Biochemist: The binder covers a loop-rich surface, bordered by strands and helix, on an AbiEii/AbiGii toxin family nucleotidyl transferase from Gammaproteobacteria.

Target sequence: MRITPTTSLQELAAMVSETLESHGILATLSGGAAVSLYTSNRYMSEDLDFVTGALVKELAAALQPLGFTHSGRPRMSVFTHPSTTWYLEFPPSPISFGSRYISPDQCVLMPTRLGNIRIISPTHSVMDRLIAAAVWKEPQSMEQAVMVAESQADRIDWPDLQRWILEEGIADDRHIQLFFSRLNGNKRVGPP

Starting minibinder: MKLSELYDLAEKELKEYKERNGDVDYDEDFDIIYDELKKLVEENPNFSAGHISQAIWNVFKKK

Computed backbone of the complex, before any changes:
């Protein structure tokens, strides 16, 4: 399968995820691209963030046959492709949301026509975006959390999300309060 | 110390490093900045190596 200018974000994520898995590399899609997939592109990410413990050399070897080129940066590894504007990033492992760490077996396999995408769960996607808003000073990420919660309402583990917010000590953060305020206007979404 | 304060501290350390050295590069200077930040939060057992690394990443990525 060739990557072309018409390759969708979902197709690209599947091709990358399957290629990495075929090389014994366990990588989990997170960040804005996970939001894009869970919201049917209501939000559109510019990159794909895969969390992995693999070395840069291992990633480069696996991804080169797809046509990806490594930036040459050993720590802030960015991979680009001449036929698409999306780029790949590999943020530091492990997968975490503040003090909450998860293993790849707590992640979801999203089936697609081109294979499976290993991706954080909808609940974890909400946690990820709320941490970005409350901790990493990315306020736009709160809106992304709302979009995921609205799109995936019946798949959100609301008791676990609320427990995590208390454990992280972020219940009084304005972004967390605004997140629930935005959901309160939609009776189909939010805690029981 | 809250995790958001770790981000602020990482921003400050990166800025001070740049002032001392003329520039800063994530790939070349990560270990130095990491070690400096680790010392500053040493009395805060709730911050892991992962938290420190994430803070540095997020400060650099935001640029």
């Amino acid at each position: 399968m060739r990557i072309t200018p018409t390759t969708s974000l979902q197709e690209l994520a599947a091709m990358v995820s399957e290629t990495l898995e075929s090389h014994g590399i366990l990588a989990t899609l997170s960040g804005g691209a996970a939001v894009s997939l869970y919201t049917s592109n209501r939000y559109m990410s510019e990159d794909l963030d895969f969390v992995t413990g693999a070395l840069v050399k291992e990633l480069a070897a696996a991804l080169q046959p797809l046509g990806f080129t490594h930036s040459g940066r050993p720590r802030m590894s960015v991979f680009t492709h001449p036929s698409t504007t999306w780029y790949l990033e590999f943020p530091p492992s492990p997968i975490s949301f503040g003090s909450r760490y998860i293993s790849p077996d707590q992640c979801v396999l999203m089936p697609t026509r081109l294979g499976n995408i290993r991706i954080i769960s909808p609940t974890h996607s909400v946690m990820d975006r709320l941490i970005a808003a409350a901790v990493w000073k990315e306020p736009q990420s709160m809106e992304q959390a709302v979009m995921v919660a609205e799109s995936q309402a019946d798949r959100i583990d609301w008791p676990d999300l609320q427990r995590w917010i208390l454990e992280e000590g972020i219940a009084d953060d304005r972004h967390i309060q605004l997140f629930f305020s935005r959901l309160n206007g939609n009776k189909r979404v939010g805690p029981p | 110390m809250k995790l958001s304060e770790l981000y602020d501290l990482a921003e400050k350390e990166l800025k001070e490093y740049k002032e001392r050295n003329g520039d800063v590069d994530y790939d070349e200077d990560f270990d130095i900045i990491y070690d400096e930040l680790k010392k500053l939060v040493e009395e805060n057992p709730n911050f892991s190596a992962g938290h420190i690394s994430q803070a540095i990443w997020n400060v650099f990525k935001k640029k």

Structural biologist: Every structure and outcome here is computed, without experimental support. Each step alters the template, meaning the best design so far. Changes name binder residues, and the partners they touch are the target's.

Biochemist: G50, in helix 3, only grazes the target's Y101. Should G50->H be avoided?

Structural biologist: No, it greatly boosts predicted binding and enters the template. H50 packs against P92, S93, P94 and Y101, and hydrogen-bonds to S96 and the backbone of S93 and P94. Its polar ring probably fills space that glycine left empty.

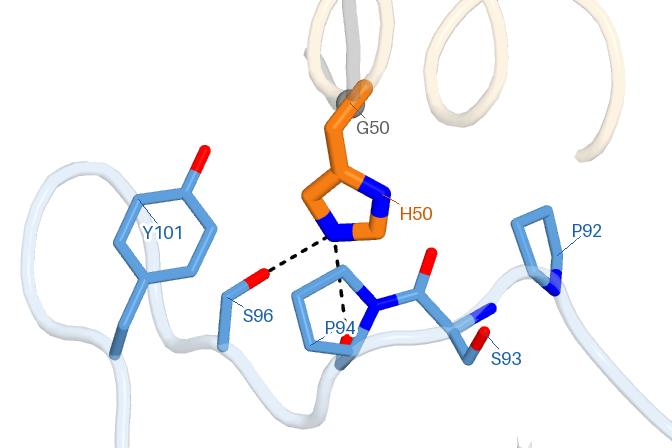
G50->H beside P92, S93, P94, S96 and Y101, with the old side chain gray, the new one orange and target residues blue. Throughout, dashed lines are the polar contacts of just the one model drawn; the text follows the consensus of the predictions, so the two can differ.

Biochemist: L3, in helix 1, rests on G98, V135 and W136; D31, in helix 2, pairs with R75; N58, in helix 3, touches W136. Is L3->I/D31->N/N58->F harmful or helpful?

Structural biologist: Very harmful in the prediction, which finds no reliable pose. Altered packing or the lost charge could be responsible.

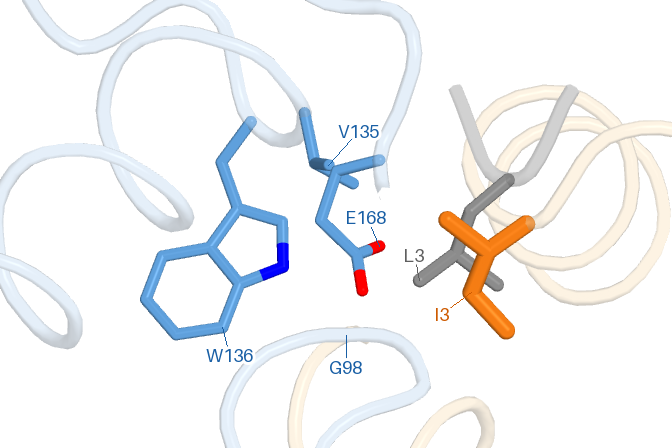
L3->I near the target's G98, V135, W136 and E168.

Biochemist: Loop residue S48 hydrogen-bonds to Y101, N58 touches W136, and K62 bonds to K137's backbone. Gain, loss or no change from S48->T/N58->Y/K62->A?

Structural biologist: Essentially no predicted change, so the template stays. T48 keeps the hydrogen bond, Y58 reaches W136 and E138, and A62 loses contact. Gains and losses may cancel.

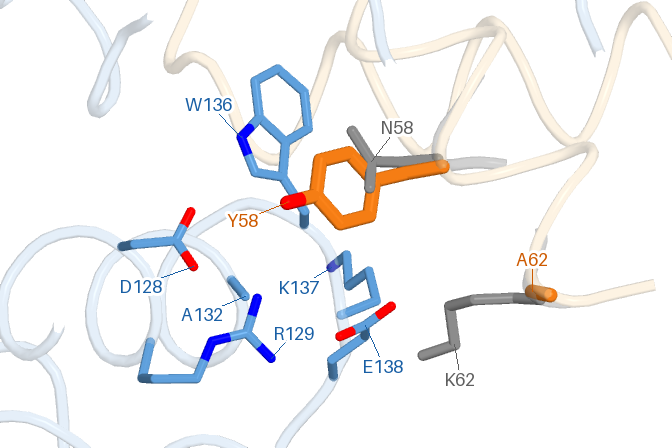
N58->Y/K62->A near the target's W136, K137 and E138.

Biochemist: Q54, in helix 3, bonds to S96 and leans on W136, while K62 holds K137. Should Q54->E/K62->P go into affinity maturation?

Structural biologist: No, it seems to undermine modelled binding severely. E54 keeps glutamine's contacts, but P62 releases K137, and the binder's K61 loses its salt bridge to E89. Proline may distort the helix end, though the new negative charge could also matter.

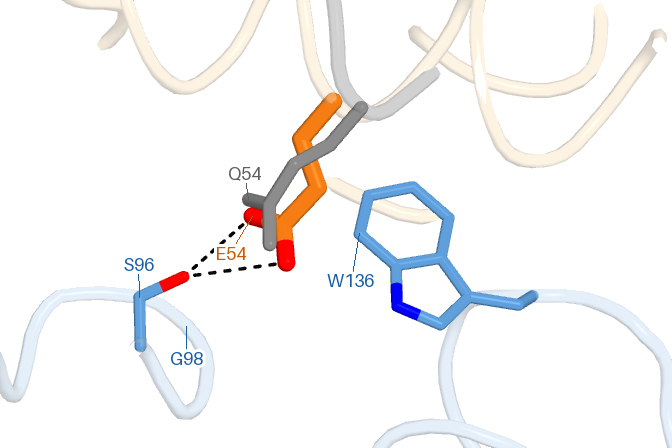
Q54->E near the target's S96, G98 and W136.

Biochemist: Y26, in helix 2, packs against R75 and M76, A55 brushes W136, and K61 touches M76 and pairs with E89. Does Y26->K/A55->K/K61->E reduce affinity?

Structural biologist: Yes, predicted affinity falls sharply, and no convincing pose emerges. Glutamate facing E89 would plausibly be repelled, but either new lysine could contribute.

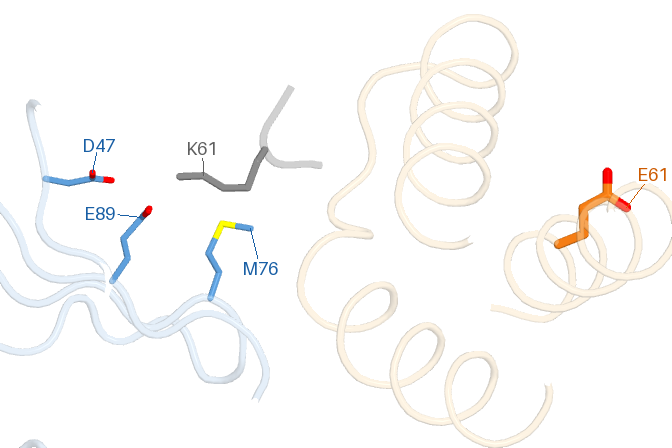
K61->E laid onto the earlier design's pose, near the target's D47, M76 and E89.

Biochemist: D8, in helix 1, pairs with K137, and S48 bonds to Y101. If D8->E/S48->R were the only difference from the template, would binding remain the same?

Structural biologist: No, it is expected to decrease greatly. E8 keeps the salt bridge, but R48 hardly reaches Y101, and the binder's H50 loses P92 and S93. Arginine's bulk may unsettle that neighboring histidine.

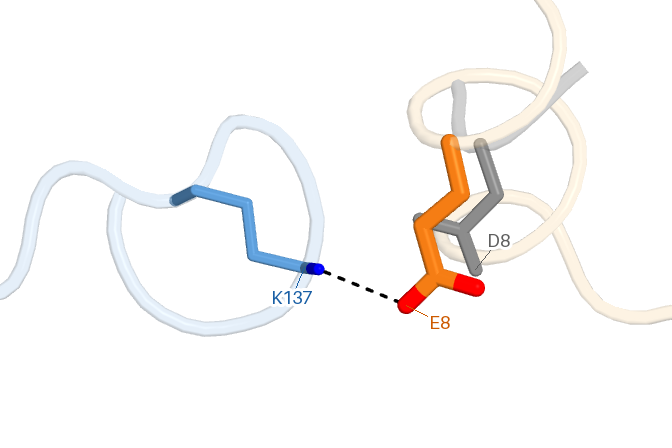
D8->E beside the target's K137.

Biochemist: L3 sits against G98, V135 and W136. Should L3->E be avoided?

Structural biologist: Yes, predicted binding drops. E3 keeps only V135 and lies near the target's E168. Lost hydrophobic packing and like-charge repulsion are the likely costs.

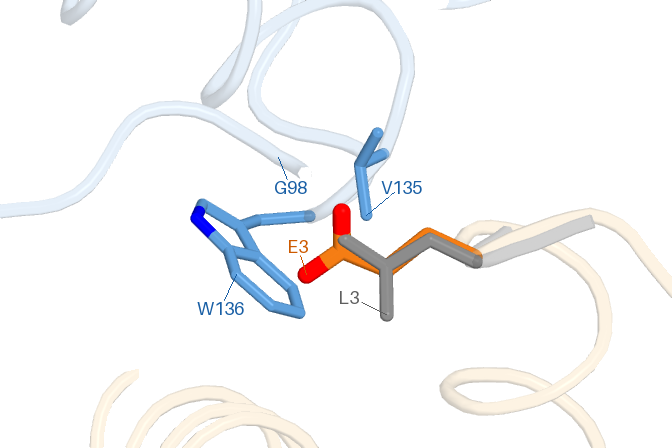
L3->E near the target's G98, V135 and W136.

Biochemist: H50 nestles against P92 through P94, S96 and Y101. Is H50->R harmful or helpful?

Structural biologist: Harmful, by prediction. R50 still hydrogen-bonds to this loop but stops packing on P92 and S93, and the binder's W57 leaves P91 and P92. A compact ring apparently fits better than a long, flexible side chain.

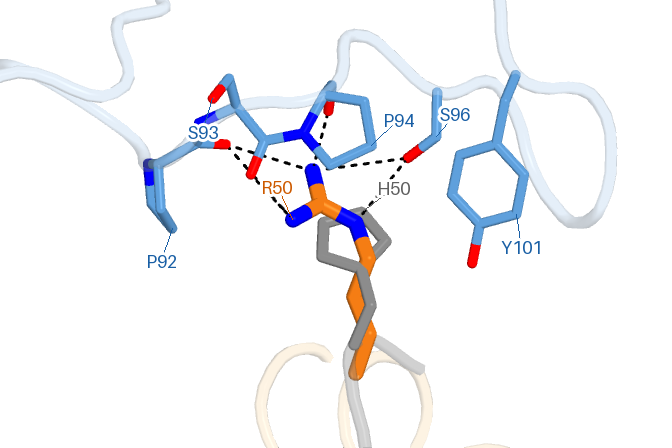
H50->R beside the target's P92, S93, P94, S96 and Y101.

Biochemist: D27, in helix 2, pairs with R73 and bonds to the backbone of R75 and M76. L3 touches G98, V135 and W136, and S48 holds Y101. Gain, loss or no change from L3->F/D27->E/S48->N?

Structural biologist: A large predicted loss, with no trustworthy pose. Each side chain grows, so crowding is possible, but the cause is unresolved.

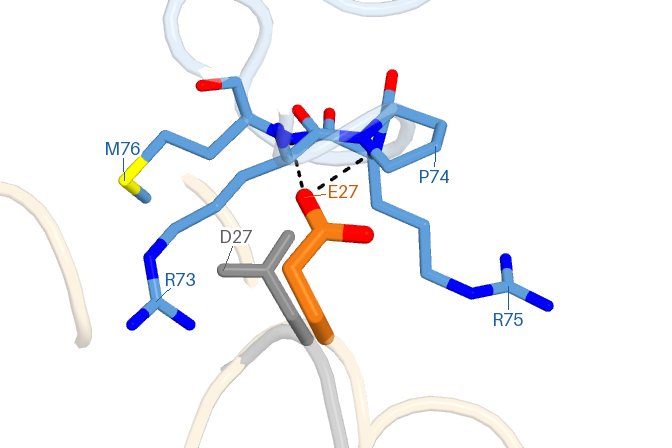
D27->E near the target's R73, P74, R75 and M76.

Biochemist: Loop residues D25 and K63 make no lasting target contact. Should D25->T/K63->L go into affinity maturation?

Structural biologist: Yes, it seems to boost modelled binding, and both join the template. T25 skims G72 and R75, while L63 packs on R75. The binder's Y26 gains a backbone-to-backbone hydrogen bond with R75, and D27 trades R73 for H70 and S77. This edge probably seats better, though neither change is isolated.

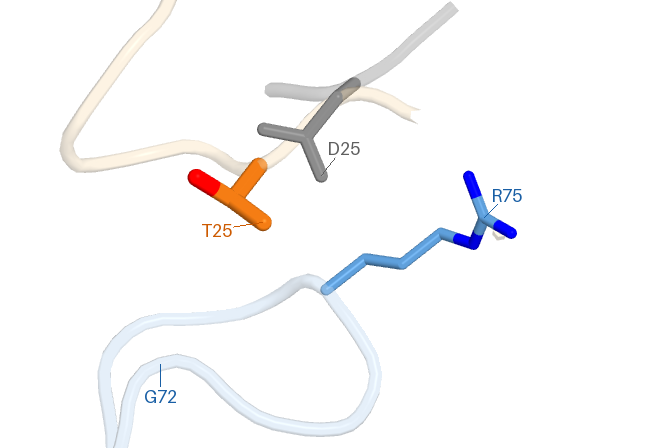
D25->T near the target's G72 and R75.

Biochemist: H50 grips the loop around P94, and W57, in helix 3, lies against M76 and E89 through P92. Does H50->I/W57->Y reduce affinity?

Structural biologist: Yes, the computed affinity falls. Y57 keeps much of the packing and hydrogen-bonds to E89, but I50 has no stable contact. The pose shifts, and the binder's L3 and Y7 leave W136. Isoleucine's inability to replace histidine's hydrogen bonds may contribute.

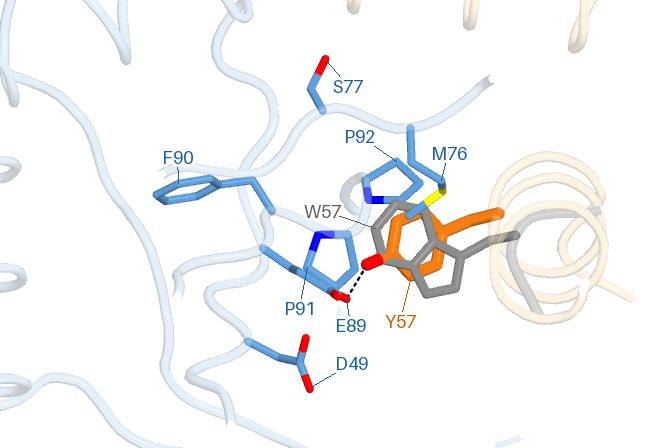
W57->Y near the target's M76, E89, F90, P91 and P92.

Biochemist: Y7, in helix 1, packs on W136 and K137, K62 bonds to their backbone, and loop residue D23 has no steady partner. With Y7->L/D23->G/K62->G as the only difference, would binding remain the same?

Structural biologist: No, it is predicted to decrease sharply. L7 keeps both partners, but neither glycine engages the target, and the binder's Y26 and D27 lose their bonds to R75 and H70. Added flexibility might loosen the binder.

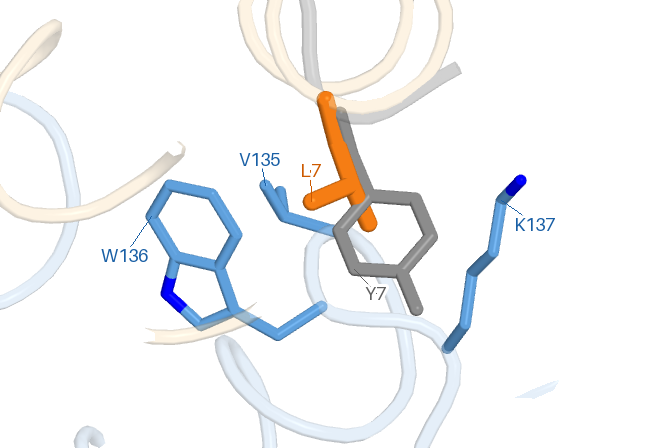
Y7->L near the target's V135, W136 and K137.

Biochemist: D23 is still unengaged, and A55, in helix 3, now packs on W136. Should D23->T/A55->L be avoided?

Structural biologist: Yes, expected binding drops steeply, leaving no dependable pose. Leucine may be too large beside W136, although D23 could have a structural role that contacts don't reveal.

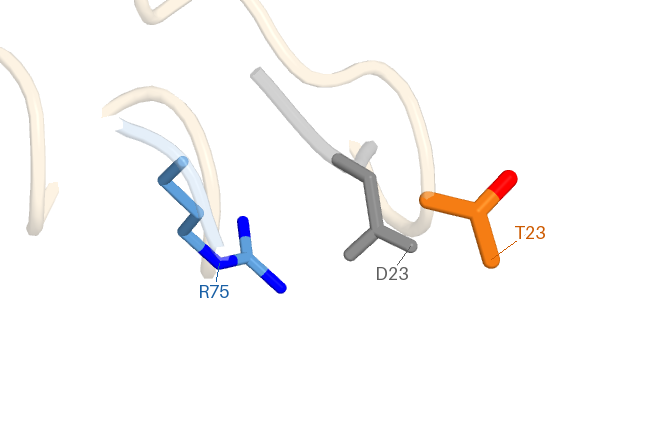
D23->T laid onto the earlier design's pose, near the target's R75.

Biochemist: Loop residue E43 has no regular partner, Q54 bonds to S96, and both Q54 and N58 touch W136. Is E43->K/Q54->M/N58->Y harmful or helpful?

Structural biologist: Helpful in the prediction, so the template takes all three. K43 stays unengaged, M54 packs between P92 and W136, and Y58 covers A132, W136 and E138. Broader nonpolar packing is a reasonable explanation, but Y58 also appeared in a neutral step, and no change earns sole credit.

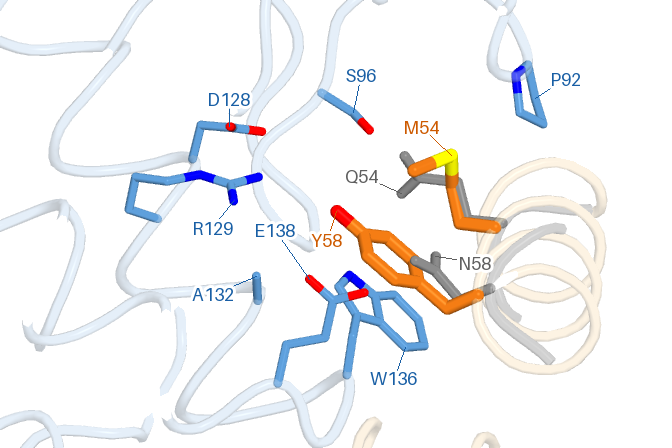
Q54->M/N58->Y near the target's P92, S96, A132, W136 and E138.

Biochemist: L3 touches G98, V135 and W136, while W57 spans M76 and E89 through P92. Gain, loss or no change from L3->V/W57->H?

Structural biologist: A large predicted loss. V3 no longer reaches G98, and H57 retains only the prolines. Both smaller side chains probably leave gaps.

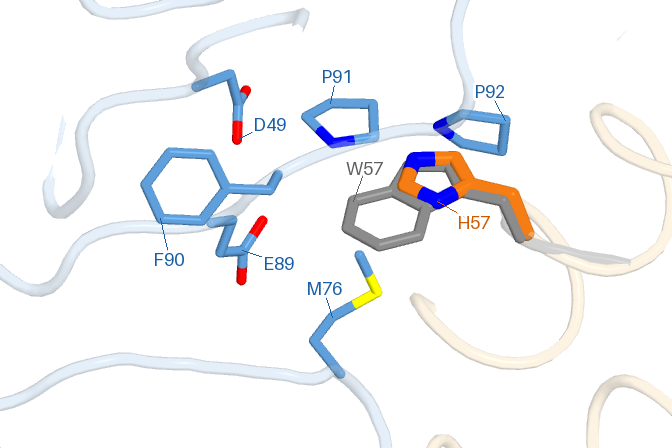
W57->H near the target's M76, E89, F90, P91 and P92.

Biochemist: Which design is best overall?

Structural biologist: The one carrying D25->T/E43->K/G50->H/Q54->M/N58->Y/K63->L. It is predicted to bind far better than the start, with a confidently modelled interface.

Final sequence: MKLSELYDLAEKELKEYKERNGDVTYDEDFDIIYDELKKLVEKNPNFSAHHISMAIWYVFKKL

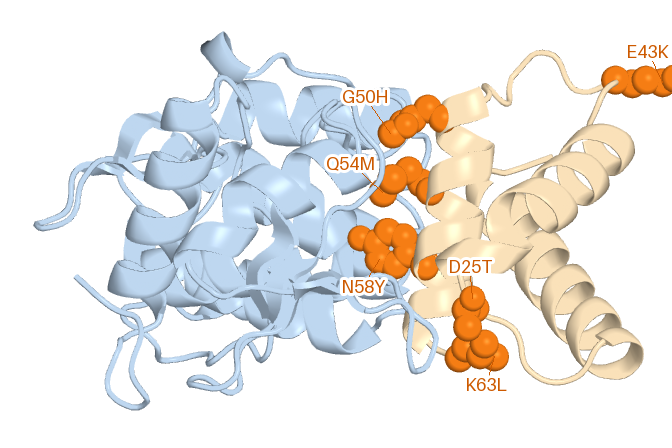
The final complex, with the target pale blue, the binder pale orange and side chains that differ from the start as orange spheres.

Biochemist: What does this target want from a binder?

Structural biologist: The predictions favor histidine at binder position 50, packing and hydrogen-bonding along the target's P92 to S96, and leucine at 3 against V135 and W136. Single changes support those choices.

The rest is inferred from combinations and contacts. The favored binder has tryptophan at 57 across M76 and the prolines, with Y7, M54, a small A55 and Y58 around the target's W136. Its Y26, D27 and L63 hold the stretch around R75, and a small hydroxyl side chain at 48 meets Y101. Charges are complementary, with D8 facing K137 and K61 facing D47 and E89.

The predictions argue against glutamate at 3 and arginine at 50. More tentatively, they discourage bulk at 48 or 55, smaller rings at 57, negative charge at 61, and proline or glycine at 62.